# Mutations in a minibinder against a Cocleimonas Fis family regulator

The target is a Fis family transcriptional regulator from Cocleimonas.

Target sequence: MKRNQKKIESSIVIALTDVCETLKEKYTGFLWLTHFVDYANFPQSLKLVFVFDTKISLENAMNDDLFKTIFVLTESRLKRESVTVKRIDKAVYFDTEEMGADVDNMKWCRKYS

Starting binder, a 65-residue minibinder: SLAARVRIAAAVRRFILREGRREPMTATVDGVTYALRPDLEGWIVEGDIIEDGEPRHLRQWVDAR

The two are predicted to dock like this:
Amino acid sequence: MKRNQKKIESSIVIALTDVCETLKEKYTGFLWLTHFVDYANFPQSLKLVFVFDTKISLENAMNDDLFKTIFVLTESRLKRESVTVKRIDKAVYFDTEEMGADVDNMKWCRKYS
Amino acid sequence: SLAARVRIAAAVRRFILREGRREPMTATVDGVTYALRPDLEGWIVEGDIIEDGEPRHLRQWVDAR
């Protein structure tokens, strides 16, 4: 992996660590997140998956301003690390530990694929 | 696919949490061996997978402590 790619990766991880800590405090059912990037097509290739424990807890979070919270927070923290994502809403995905394969079946997930 | 990568990440995360130590490790998921290294409050996961019939290199960060 190239040195500048490692620097970008570190910037993303720093931002996402902060996002994780904030979301764990705000949403009881939030468990963890992961990200994927293809550095040949960065930043457009960035994908973020936010994982909740159950479908019910995710639905409750959606009813408690989850989308706006995640878009504003994640974009802000990435920007502080010099990572700009034009369409953060296209980068964000959700899943649950209850049935990990259901992201494609949730109406809002298909909007972001 | 993204779903497949999330399933791999979830399995690796469960392994990491079960081990309870923060040192470089390996994990095997569905016959593929991944290298795991601690990074901040999470882990970098690396491995070579077949995705849509094509060889791909997986490298992703997973929140797990």

All structures and changes in binding described here are computed predictions, not measurements.

## R to M at position 14

Changing R to M at position 14 gives a decline in predicted affinity from the starting design, which serves as the template for further mutations.

R14, in the binder's first helix, only grazes the target's E97, and methionine makes no lasting contact. Binder L2 and A3 pick up contacts with target Y112, but these do not compensate. The arginine may offer a loose electrostatic attraction to E97, although so faint a contact explains little. The template keeps R14.

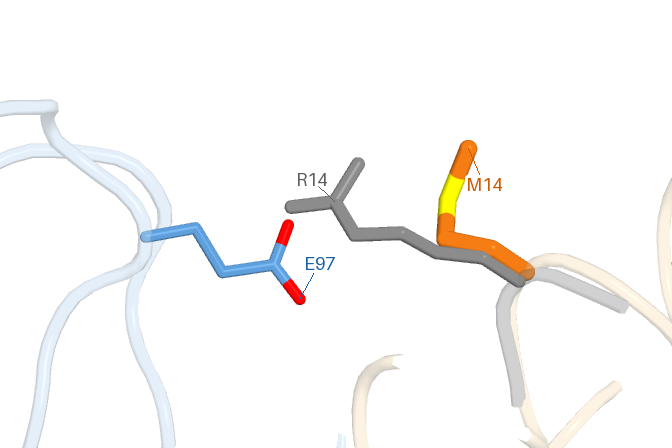
R to M at position 14 beside target E97, with the old side chain in gray, the new one in orange and target residues in blue. Throughout, dashed lines are the polar contacts of just the one model drawn; the text goes by what most predictions agree on, which may be fewer bonds.

## R to Q at position 59

With R to Q at position 59, the modeled interaction loses strength against the template.

R59, on the binder's fourth strand, lies against target M1 and E9 and forms a salt bridge with E9. Glutamine still donates a hydrogen bond to E9, but it is shorter and neutral, and both the salt bridge and the M1 contact disappear. A hydrogen bond alone seems a poor substitute for a charged partner, and R59 stays.

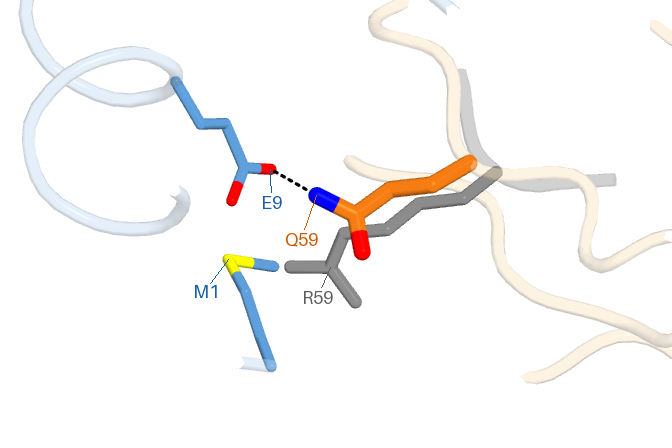
R to Q at position 59, with target M1 and E9.

## V to P at position 62

Modeling suggests that, on changing V to P at position 62, the binder loses a great deal of affinity for the target.

V62 rests against target W32 and sits between binder W61 and D63, which form backbone hydrogen bonds with target H35 and L33. The proline candidate has no reliably predicted binding pose, so its contacts cannot be described. Proline lacks a backbone NH and restricts the chain's geometry, which plausibly distorts the fourth strand just where it pairs with the target. The mutation is dropped.

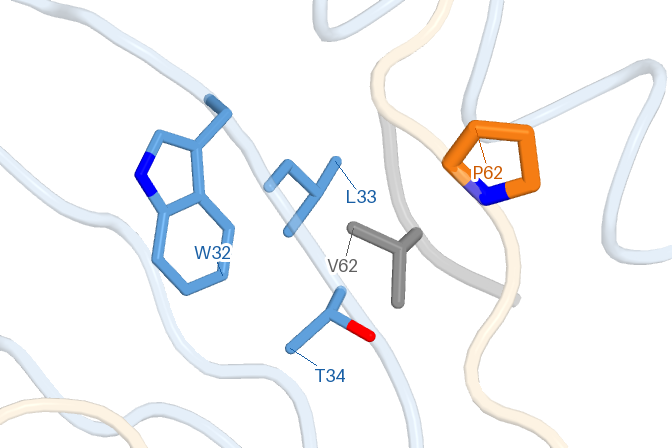
V to P at position 62, with target W32, L33 and T34.

## R to E at position 59

What R to E at position 59 produces is weaker predicted binding than the template's.

Where arginine touches target M1 and pairs with E9, glutamate finds no stable partner. The backbone hydrogen bond between binder W61 and target H35 also goes. Repulsion from E9 may contribute, but glutamine and glutamate share the loss of the positive charge and of the M1 contact, which is the simpler explanation for both. The template is unchanged.

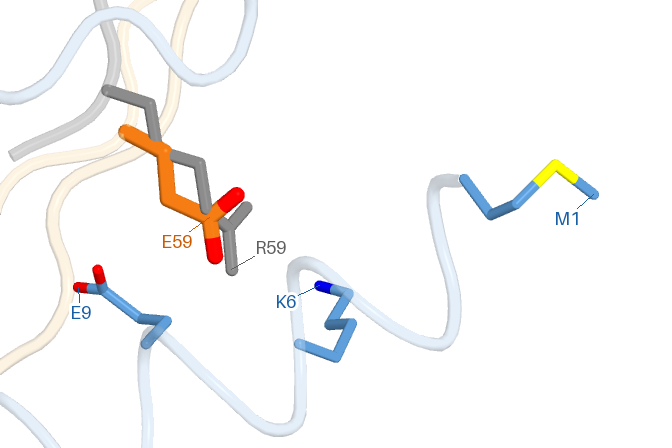
R to E at position 59, with target M1, K6 and E9.

## R to K at position 13

In this binder, R to K at position 13 is predicted to reduce binding.

Both side chains reach from the first helix to target W32, and both are positive. Arginine's flat guanidinium group may lie against the indole ring better than lysine's amine does. The candidate also places binder R59 near the like-charged target K6. The contacts do not settle which difference matters, and R13 is retained.

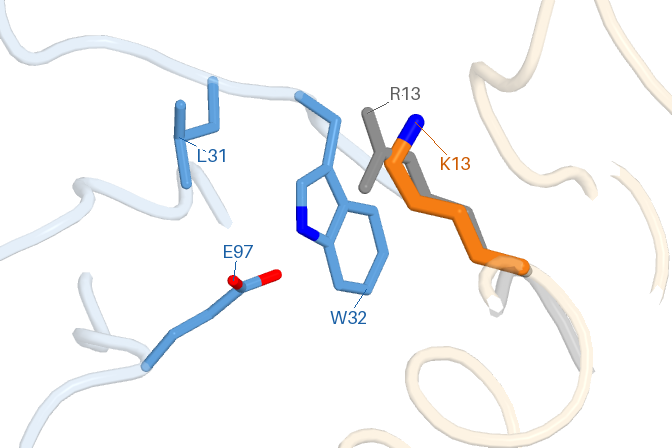
R to K at position 13, with target L31, W32 and E97.

## D to Y at position 39

For D to Y at position 39, the affinity prediction is an improvement over the template.

D39, on the binder's second strand, makes only marginal contact with target V13. Tyrosine lies against V13 and hydrogen-bonds to S10 on the same target helix. A neutral, largely nonpolar side chain probably suits the surface around V13 better than a carboxylate does.

Elsewhere, binder R65 is no longer flagged by a close approach to the positive charge of target K24, while binder W61 loses its backbone hydrogen bond and packing with target H35. The candidate comes out ahead despite that loss and becomes the template.

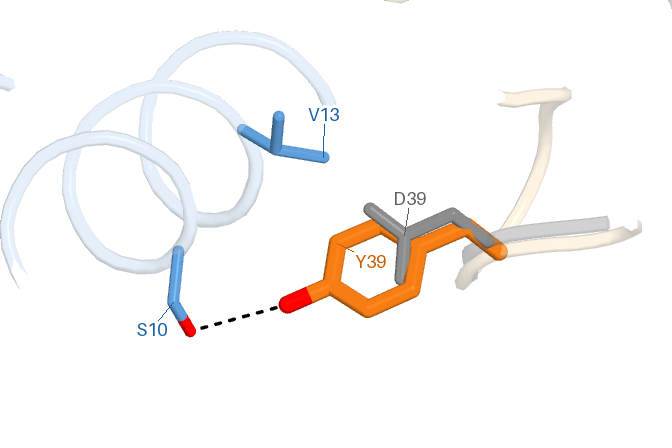
D to Y at position 39, with target S10 and V13.

## R to P at position 65

The candidate with R to P at position 65 is expected to keep roughly the binding strength of the template.

R65, the binder's last residue, makes a backbone hydrogen bond to target K24. Proline has no persistent contact there, while binder W61 recovers its hydrogen bond and packing with target H35. Either these changes offset each other or the terminus contributes little. Proline appears much easier to accommodate at the chain's end than within the pairing strand, but it brings no clear gain, so R65 remains.

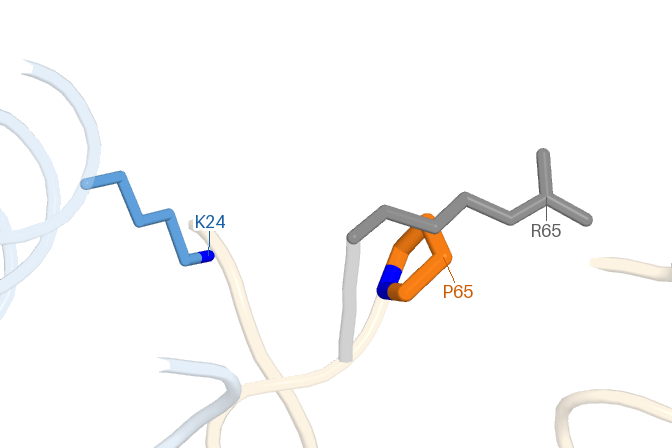
R to P at position 65, with target K24.

## R to Q at position 59, alongside Y39

Modeling indicates that, with R to Q at position 59 in the Y39 template, the binder loses much of its affinity.

Arginine again touches target M1 and forms the salt bridge with E9. This time glutamine merely brushes E9, without the hydrogen bond it made in the starting design, which may be why the penalty is larger. Both backgrounds point to a need for a long, positive side chain, and R59 is kept.

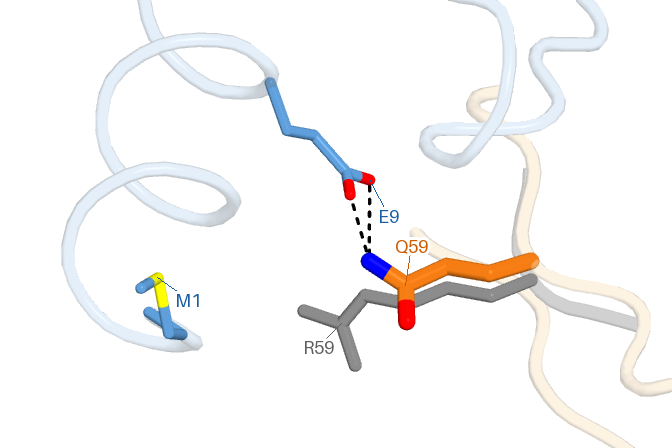
R to Q at position 59 in the Y39 template, with target M1 and E9.

## V to W at position 6

The result of V to W at position 6 is much weaker predicted binding.

V6, in the first helix, meets V49 on a target strand. Tryptophan keeps that contact and extends to target V51, D95 and A101, and binder W61 regains its packing against target H35. The added contacts do not translate into a better fit. A likely reading is that the rigid indole is too large for the space valine fills and disturbs how the helix sits. The template keeps V6.

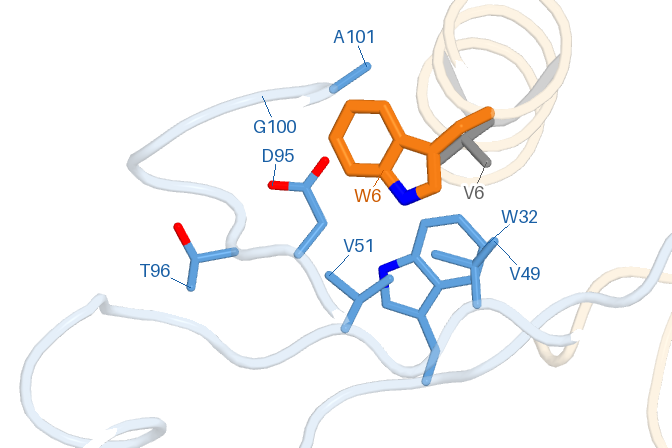
V to W at position 6, with target residues including V49, V51, D95 and A101.

## V to W at position 62

Changing V to W at position 62 sharply reduces computed binding.

Tryptophan touches target T34 as well as valine's partner, W32. Binder W61 regains its contacts with target H35 and binder R65 forms a salt bridge with target E21, but binder D63 loses its packing against W32. The bulky ring may crowd the area around W32. Together with the proline result, this suggests that the position needs a compact residue suited to a strand, and valine stays.

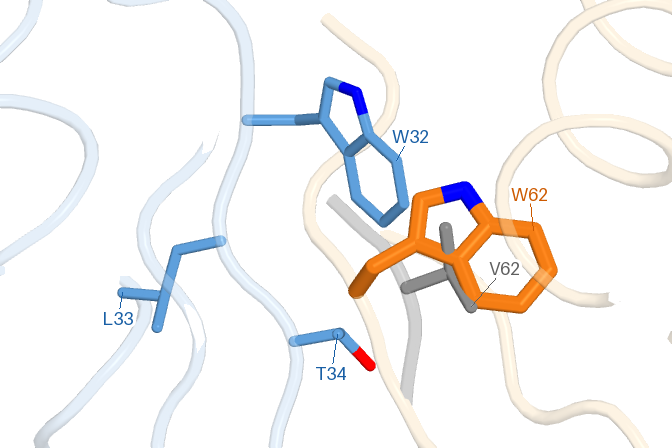
V to W at position 62, with target W32, L33 and T34.

## Q to F at position 60

Q to F at position 60 brings an improvement in predicted affinity over the template.

In the template, Q60 on the fourth strand hydrogen-bonds to target T34. Phenylalanine gives up that bond and settles against target F36. Burying one aromatic ring against another may be worth more than a polar bond that water can replace. Binder R65 also gains a salt bridge with target E21, though it comes close to the like-charged K24. F60 joins Y39 in the template.

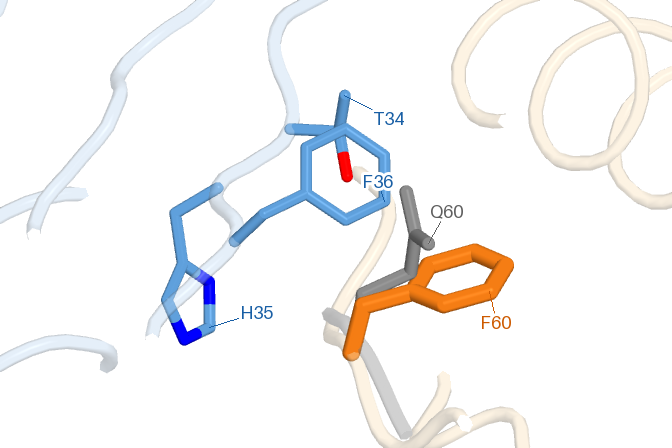
Q to F at position 60, with target T34, H35 and F36.

## A to M at position 9

With A to M at position 9, the predicted interaction loses considerable strength against the template.

A9, in the first helix, sits against target W32. Methionine stretches further, to target T34 and F36. The helix probably lies so close to the target's sheet here that a long side chain pushes it away, or competes for room with binder F60, which also uses F36. Alanine is retained.

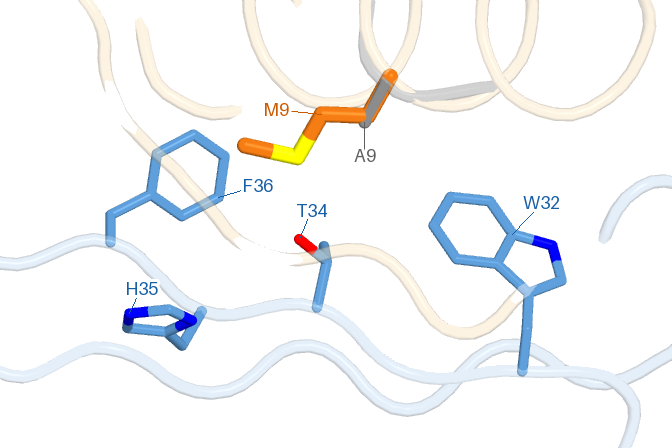
A to M at position 9, with target W32, T34, H35 and F36.

## A to I at position 3

Modeling suggests that, after A to I at position 3, the binder retains about the same affinity.

Near the start of the first helix, A3 touches target W108, whereas isoleucine touches target M106. Binder R65 loses both its salt bridge with target E21 and its unfavorable approach to K24. Trading one nonpolar contact for another appears to be neutral, and this position seems to have more room than position 9. The template continues with A3.

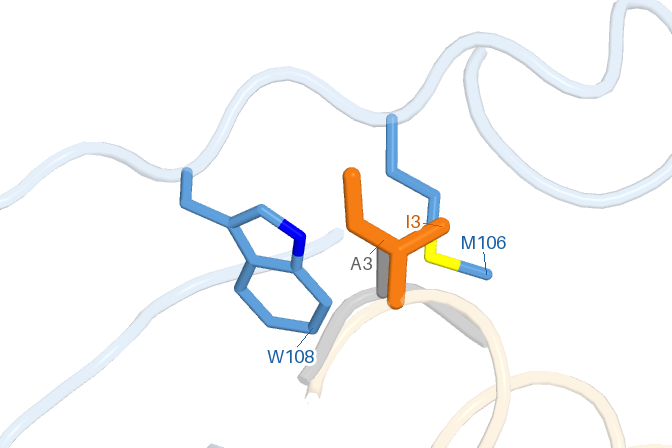
A to I at position 3, with target M106 and W108.

## V to R at position 6

What follows from V to R at position 6 is weaker modeled binding.

Arginine keeps valine's contact with target V49, reaches W32, D95, A101 and M106, and forms a salt bridge with D95. Binder L2 also meets M106. Even so, the candidate falls behind. As with tryptophan, excess size is a plausible cause, and partly burying a charge may add to the cost. Flexibility and the salt bridge could explain the milder penalty, although the two mutations are made on different templates. V6 stays.

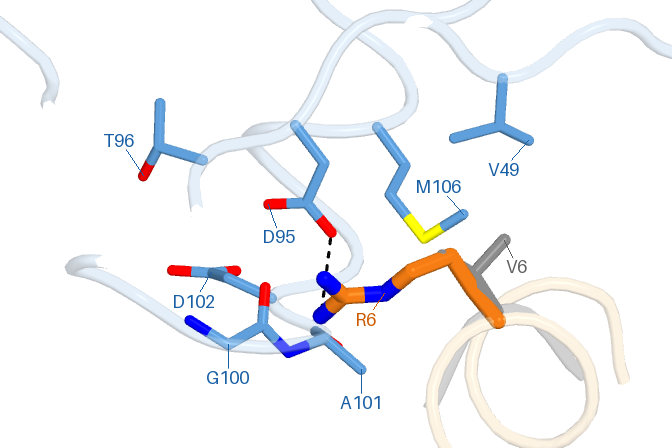
V to R at position 6, with target residues including V49, D95, A101 and M106.

## Y to V at position 39

In this binder, Y to V at position 39 does not appreciably alter predicted binding.

Tyrosine contacts target S10 and V13 and hydrogen-bonds to S10, while valine only skims V13. Binder L2 gains contact with target M106 and binder W61 with target L16, and binder E41 comes near the like-charged target E21.

The tyrosine hydrogen bond therefore looks dispensable. The earlier gain at this position may owe as much to removing aspartate as to adding the ring, though the new contacts elsewhere could mask a loss. Y39 remains in the template.

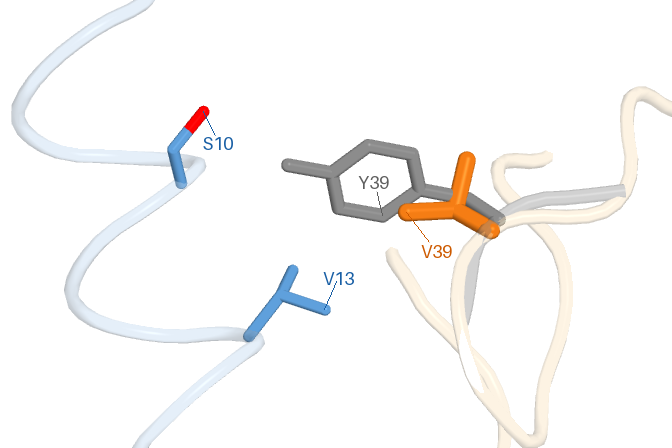
Y to V at position 39, with target S10 and V13.

## D to Y at position 63

For D to Y at position 63, predicted affinity shows an improvement over the template.

D63, on the fourth strand, touches target C20 and W32, forms a salt bridge with K24 and makes a backbone hydrogen bond with L33. Tyrosine gives up the salt bridge but keeps the backbone bond. It lies against target C20, E21, K24, W32 and L33, and hydrogen-bonds to E21. The ring seems to fill the space between the target's helix and strand, with its hydroxyl suited to the polar rim.

Binder A9 also gains contact with target T34, and binder W61 with target T17. Binder R65 exchanges its like-charge approach to target K24 for a backbone hydrogen bond. The mutation is carried forward.

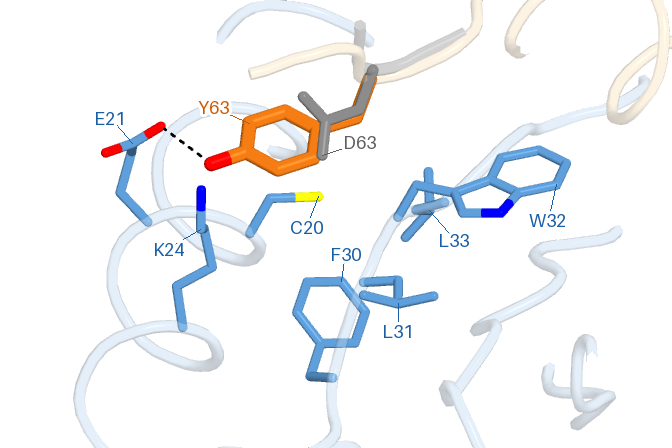
D to Y at position 63, with target residues including C20, E21, K24, W32 and L33.

## The final design

The best design combines D to Y at position 39, Q to F at position 60 and D to Y at position 63. It is predicted to bind far better than the starting design, and its interface is modeled with confidence.

Final sequence: SLAARVRIAAAVRRFILREGRREPMTATVDGVTYALRPYLEGWIVEGDIIEDGEPRHLRFWVYAR

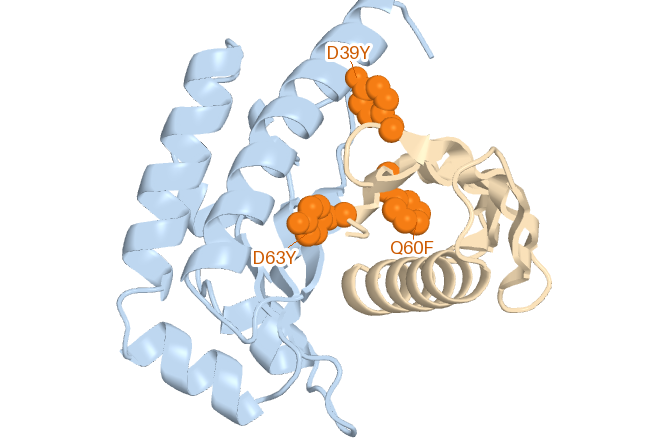
The whole final complex, with the target in pale blue, the binder in pale orange and the side chains that differ from the start as orange spheres.

## What this target wants from a binder

The predictions favor a binder strand that pairs with the target's backbone from L33 to H35, here through W61 and Y63. Along that strand, they favor arginine at 59 for target E9, an aromatic ring at 60 for F36, compact valine at 62 beside W32, and tyrosine at 63 between W32 and the helix bearing C20, E21 and K24. Binder W61 lies against target V13, L16, T17 and L33, and binder L40 against V13 and I14, although no candidate tests either position.

On the binder's first helix, the predictions favor small side chains at 6 and 9, facing target V49 and W32, and arginine at 13 and 14. At position 39, near target V13, an uncharged residue appears to suffice. Positions 3 and 65 each tolerate the substitution tried.

The changes to avoid are proline within the pairing strand, loss of the positive charge at 59, and large side chains at 6, 9 or 62. At those tight positions, extra contacts come with weaker predicted binding. The predicted gains all come from replacing a polar or acidic side chain with an aromatic one where the target seems to have room for it.